Client: A phenylalanine stands out among the lysines on one helix of my target, a DUF86 domain-containing protein from Phaeodactylibacter sp.

The target sequence is: MSARPDDRERFIHIIEAIDRIKRFTGEMDFEAFSKDEVVQFAIIKNFEIIGEAAYHLTDEVREANPQVEWKKIMAFRHILVHDYYKINLEIVWKARKNKIDELRKQIKEILAENQ

My starting nanobody is: EVQLLESGGGLVQAGDSLRLSCAASGRTNDIVLMGWFRQAPGKEREFVAAIFGWGDYPYYADSVKGRFTISRDNAKNTVYLQMNSLKPEDTAIYYCAAGVDPDVSGLYREKAYDYWGQGTQVTVSS

Predicted starting complex, target first:
Amino acid sequence: MSARPDDRERFIHIIEAIDRIKRFTGEMDFEAFSKDEVVQFAIIKNFEIIGEAAYHLTDEVREANPQVEWKKIMAFRHILVHDYYKINLEIVWKARKNKIDELRKQIKEILAENQ
Amino acid sequence: EVQLLESGGGLVQAGDSLRLSCAASGRTNDIVLMGWFRQAPGKEREFVAAIFGWGDYPYYADSVKGRFTISRDNAKNTVYLQMNSLKPEDTAIYYCAAGVDPDVSGLYREKAYDYWGQGTQVTVSS
């Protein structure tokens, strides 16, 4: 089954959330990030948006694109509430530094295939 | 359907190091959580360490912090437990476990883990 209009919208939301995360963190290092509570909550919300968008994609789209770490991305949407009032900033920062660029590329490729 | 195979256990002296490995096979893309538990004779199985989520962030029981390190090689679907400065009280059967529920909570609890290995014995003599 080709990507549905709803799936396409969710892909766009993922890309936009990634781009907000990159813009809001700018050239910060982890120490600066750990002291800026406003940026912390802003990028955490955008990671939740990414995870929720991935959760609501159709099974068909996720199974067609196994190169994307769907289950781990979906689990990430609630990472902070799992630790009961404690924000795990290192998890958030590692995802920013190591994961979102490849995800963005993967999503762009999926969108290009469905045009 | 995830299968887990532990290796690396053995008999060592106090102060020594060991590295445990846990190789996962089957539907490994479903795994969101990998952990190590241990059970000493006559005791309940207890949490040791876990690696969770998209960033592979490690968590540790207080009794092993600073001595044990958990890591993952995603290319090999293998999780490692590096155990340094081993003590006789670390003697136990060590179990690898995997969770596949993206809404998992309470990662220190056995209920977060859906698949279990058969265990590998670690014995630390004084």

Consultant: That is target F76. The nanobody's CDR2 lies against it, with CDR1 and CDR3 along the same helix. All structures and outcomes here are computer predictions, unconfirmed by experiment. Numbering is sequential along each chain, not by an antibody scheme.

Client: What do the nanobody replacements G55V and V104T do?

Consultant: Predicted affinity increases greatly, and this candidate becomes the running best. In CDR2, G55 has no lasting contact, whereas valine nestles against target F76, I91, K94 and A95. T104 in CDR3 only grazes target H78. Filling a largely hydrophobic patch seems the likelier cause, though both changes come together.

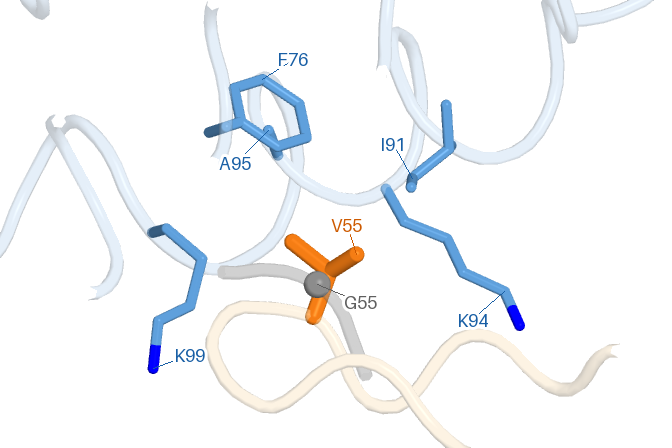
G55V beside target F76, I91, K94, A95 and K99, with the old side chain gray, the new one orange and target residues blue. These views use one predicted model apiece and draw its polar contacts as dashes; a bond that most other predictions lack is treated as absent in the text.

Client: What about D30P with L107I?

Consultant: They are expected to hurt, so the running best stands. D30 in CDR1 forms a salt bridge with target K71, which uncharged proline cannot keep. Proline may also constrain the loop. Position 107 in CDR3 stays off the target.

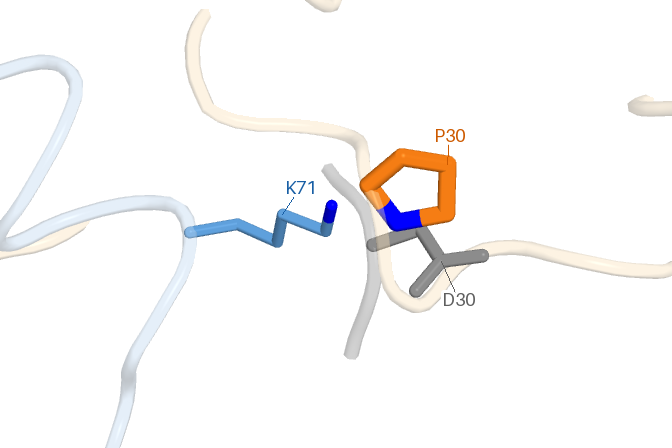
D30P beside target K71.

Client: And V55M with Y57H?

Consultant: This candidate underperforms in silico and is dropped. Methionine reaches target K99 but loses F76, perhaps fitting less snugly than valine. Nearby in CDR2, histidine keeps target I91 but gives up tyrosine's contact with E90 and hydrogen bond to N88.

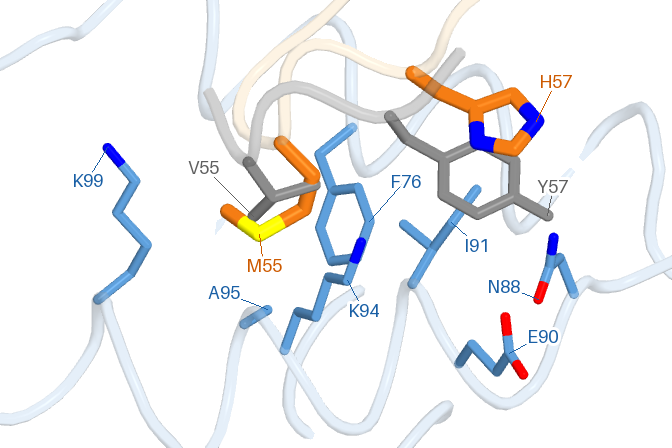
V55M and Y57H among target F76, N88, E90, I91, K94, A95 and K99.

Client: How do Y57I and P58T fare?

Consultant: Predicted affinity is essentially unchanged, and neither is kept. Isoleucine holds only target I91, and position 58 makes no stable contact either way. Nanobody D30 loses its salt bridge, while nanobody N74 gains a hydrogen bond to target E69. Tyrosine's extra contacts look dispensable, or else are offset.

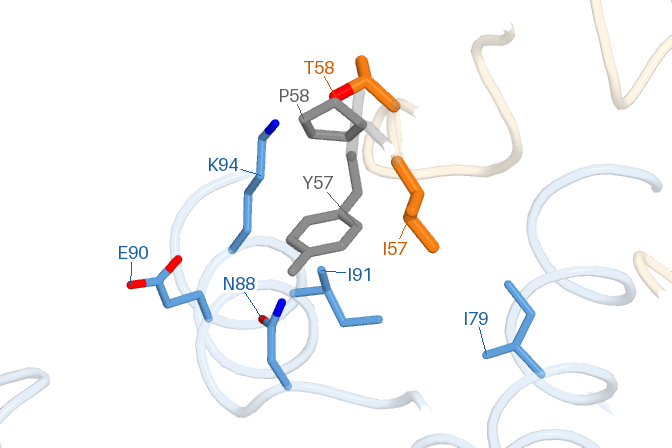
Y57I and P58T near target I79, N88, E90, I91 and K94.

Client: Suppose I combine I31V, W54Y and V55E?

Consultant: Predicted affinity decreases sharply, so the running best holds. In CDR2, tyrosine keeps tryptophan's contacts with target E69, K72, I73, F76 and K99, but loses F47 and A95. Glutamate loses target F76 and puts a charge beside hydrophobic I91, which is plausibly costly. Position 31 in CDR1 brushes target K72 as before.

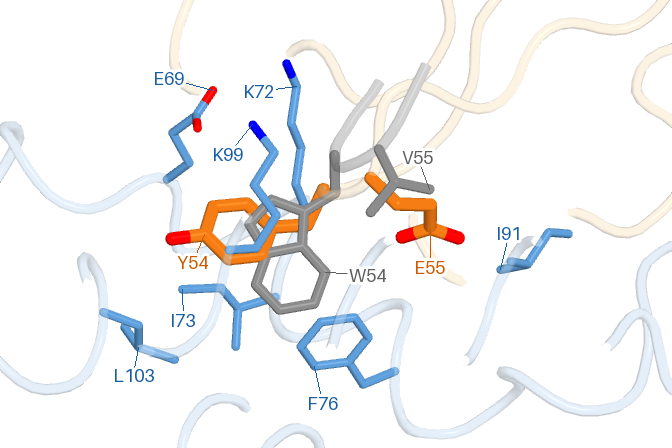
W54Y and V55E among target E69, K72, I73, F76, I91, K99 and L103.

Client: What happens with F52Y and Y108F?

Consultant: The candidate performs about level in silico and is set aside. In CDR2, tyrosine stays against target F76 and I79, trading contact with A75 for hydrogen bonds to the backbone of K72 and F76. Nanobody D103 loses its salt bridge to target R77, so gains and losses may cancel. Position 108 remains out of contact.

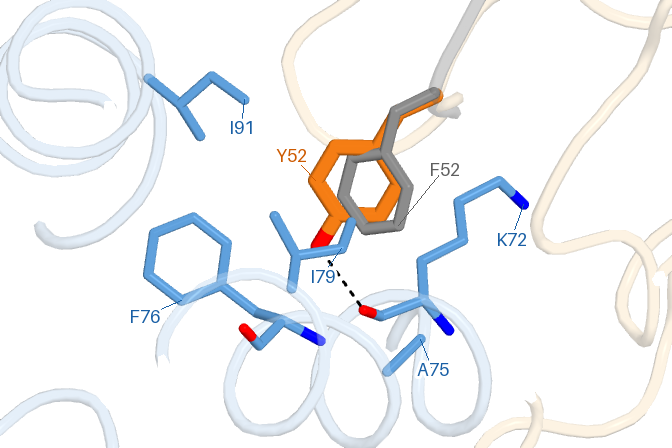
F52Y near target K72, A75, F76, I79 and I91.

Client: How about D30W and Y57L?

Consultant: They are expected to hurt badly and are discarded. Tryptophan lies against target E63 and K71 without aspartate's salt bridge, and leucine retains only target I91. Isoleucine at 57 loses the same contacts without an overall cost, so I suspect the bulky ring amid charged residues.

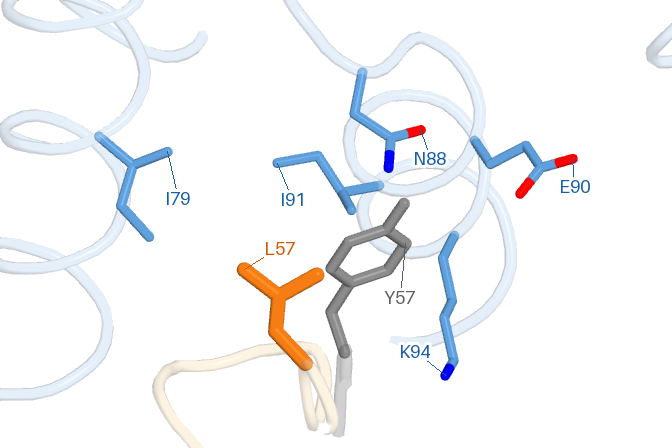
Y57L near target I79, N88, E90, I91 and K94.

Client: And W54I with Y59L?

Consultant: This pair underperforms by a wide margin in silico and is not kept. Isoleucine retains only target K72, F76 and K99, and the nanobody shifts position. Leucine at 59, also in CDR2, loses tyrosine's faint contact with target I79 and I91. A short, branched side chain probably cannot fill the space a ring occupies at 54.

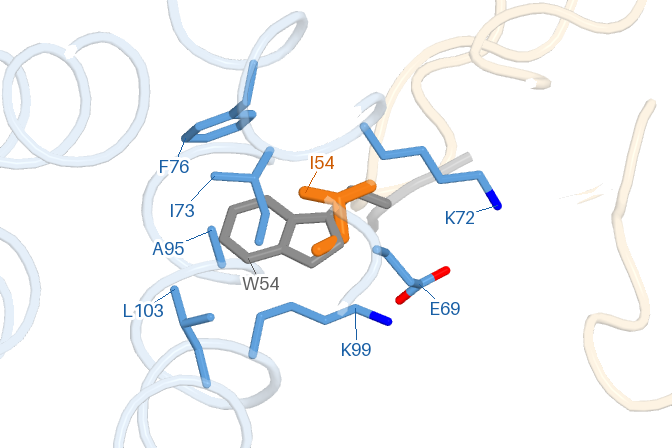
W54I among target E69, K72, I73, F76, A95, K99 and L103.

Client: What do F52M, Y57N and T104V give?

Consultant: They are expected to make little difference, so the running best remains. Methionine keeps target I79 but loses A75 and F76, asparagine keeps I91, and valine skims H78 as threonine does. Restoring V104 without evident cost suggests that V55 supplies most of the earlier gain.

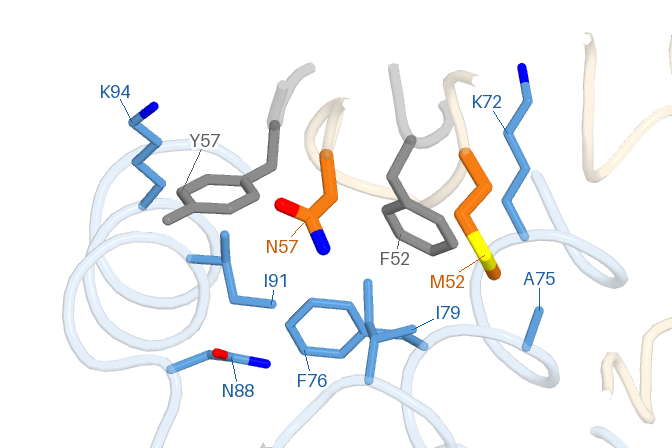
F52M and Y57N near target K72, A75, F76, I79, N88, I91 and K94.

Client: What of V55A and Y59H?

Consultant: Predicted affinity decreases steeply, and both are dropped. Alanine still touches target F76, I91 and A95, but not K94, and neighboring W54 loses its backbone hydrogen bond to target K99. Histidine exchanges tyrosine's light contacts for target Y85. Alanine may underfill the patch, though histidine could share the blame.

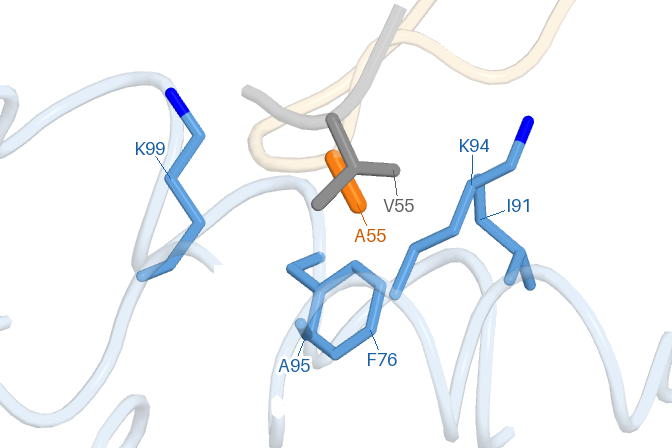
V55A beside target F76, I91, K94, A95 and K99.

Client: How do L33F, W54Y and Y57L do together?

Consultant: They outperform the running best in silico and take its place. Y54 again keeps target E69, K72, I73, F76 and K99, while leucine swaps N88 and E90 for hydrophobic I79, retaining I91. F33 in CDR1 has no stable target contact. Nanobody N29 gains a backbone hydrogen bond to target K72, although D30's salt bridge disappears. W54Y and Y57L also appear in poorer candidates, so their partners evidently matter, and no single replacement earns the credit.

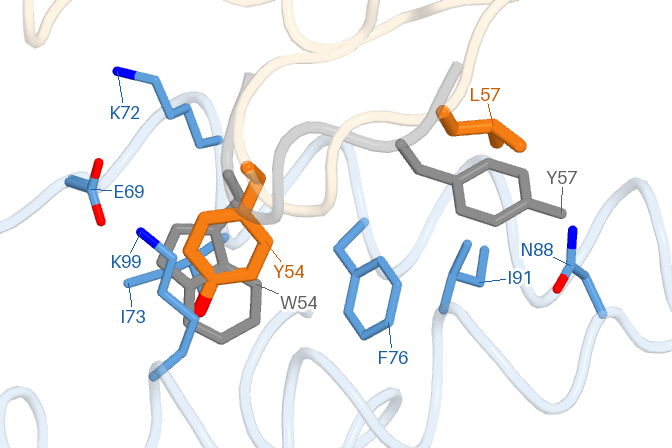
W54Y and Y57L among target E69, K72, I73, F76, N88, I91 and K99.

Client: What about T28W, P102N and D103L?

Consultant: These are expected to hurt severely and go no further. In CDR3, P102 rests on target K71, M74 and A75, and D103 hydrogen-bonds to H78. Asparagine merely grazes H78, and leucine loses contact. W28 in CDR1 loses threonine's slight touch on target K72. Loosening CDR3's hold probably explains the drop.

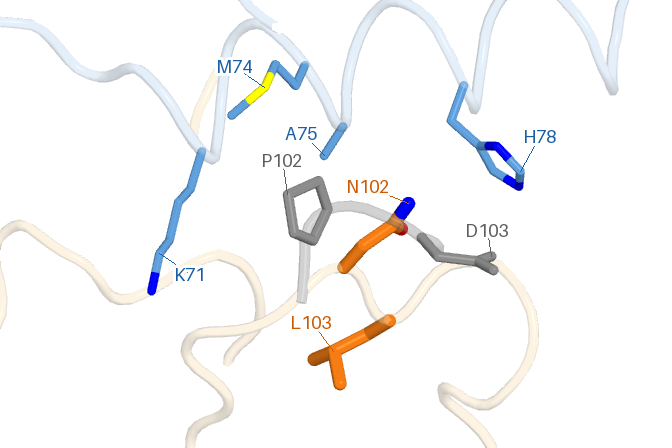
P102N and D103L near target K71, M74, A75 and H78.

Client: And G53L with G99F?

Consultant: Predicted affinity increases, making this the running best. Leucine in CDR2 adds contact with target K72, whose long hydrocarbon stem suits a nonpolar neighbor. Nanobody F99 in CDR3 makes no lasting target contact, and V55 loses target F76. Replacing glycines might also stiffen the loops, but the contacts alone do not settle the cause.

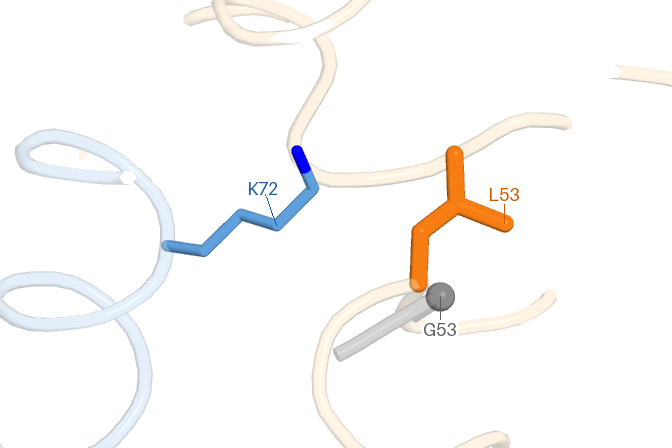
G53L beside target K72.

Client: What do V32F and V100H do?

Consultant: The candidate underperforms heavily in silico, leaving the running best in place. In CDR1, phenylalanine keeps target K71 but trades A75 for K72, and nanobody N29 loses its hydrogen bonds to target P66, Q67 and K72. H100 in CDR3 loses valine's faint touch on target K71. The larger ring may push CDR1 out of position.

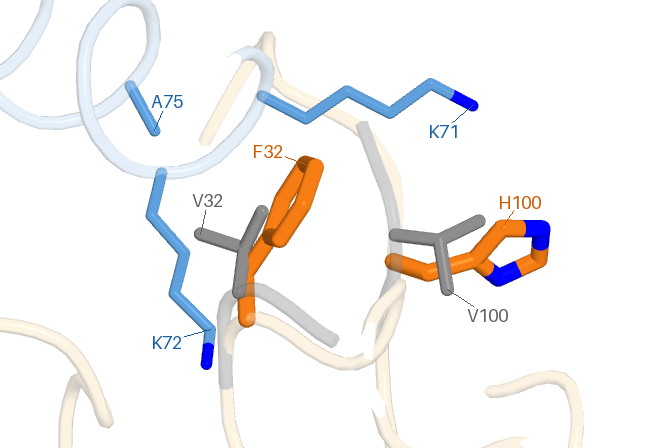
V32F and V100H near target K71, K72 and A75.

Client: How do F33I and Y54K fare?

Consultant: Predicted affinity decreases drastically, and neither is adopted. Beforehand, F33 brushes target I79 and Y54 sits among E69, K72, I73, F76 and K99. The new complex has no reliable predicted arrangement, so its contacts are unknown. Losing the ring and placing lysine between two target lysines could both be unfavorable.

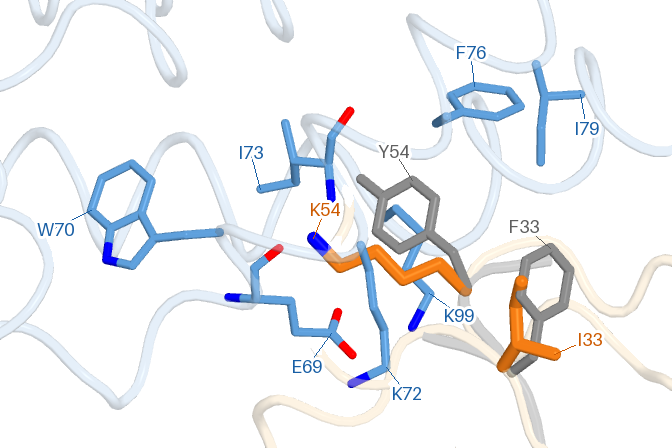
Y54K and F33I, laid onto the earlier design's pose, near target E69, W70, K72, I73, F76, I79 and K99.

Client: Which design is best overall?

Consultant: The one carrying L33F, G53L, W54Y, G55V, Y57L, G99F and V104T. It far outperforms the start in silico, with a confidently modelled interface.

Its sequence is: EVQLLESGGGLVQAGDSLRLSCAASGRTNDIVFMGWFRQAPGKEREFVAAIFLYVDLPYYADSVKGRFTISRDNAKNTVYLQMNSLKPEDTAIYYCAAFVDPDTSGLYREKAYDYWGQGTQVTVSS

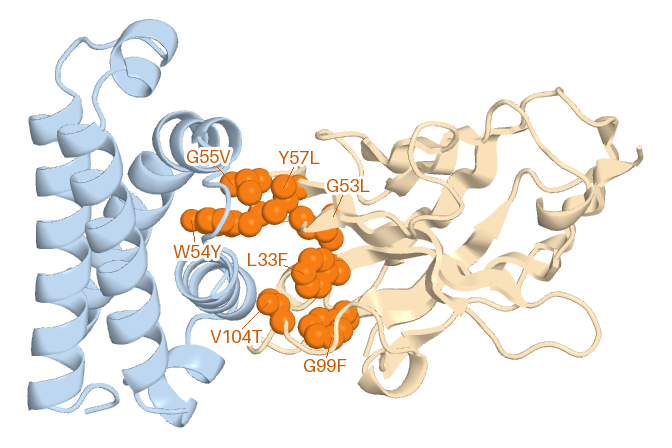
The final complex, with the target pale blue, the nanobody pale orange and side chains that differ from the start as orange spheres.

Client: So what does this target want from a binder?

Consultant: The predictions favor a CDR2 with an aromatic ring at 54, against target K72, I73 and F76, and a compact valine at 55, against I91 and A95. Leucine suits 53, while 52 and 57 tolerate several side chains. In CDR1, they favor a small hydrophobic residue at 32 and N29's hydrogen bonds to the target backbone. In CDR3, they favor P102 against target K71 and M74, with polar D103 and T104 hydrogen-bonding to H78.

Most replacements come in groups, so the cautions are inferences. The predictions argue against isoleucine or lysine at 54, a smaller, longer or charged residue at 55, proline or tryptophan at 30, a bulky ring at 32, and replacing P102 and D103 together.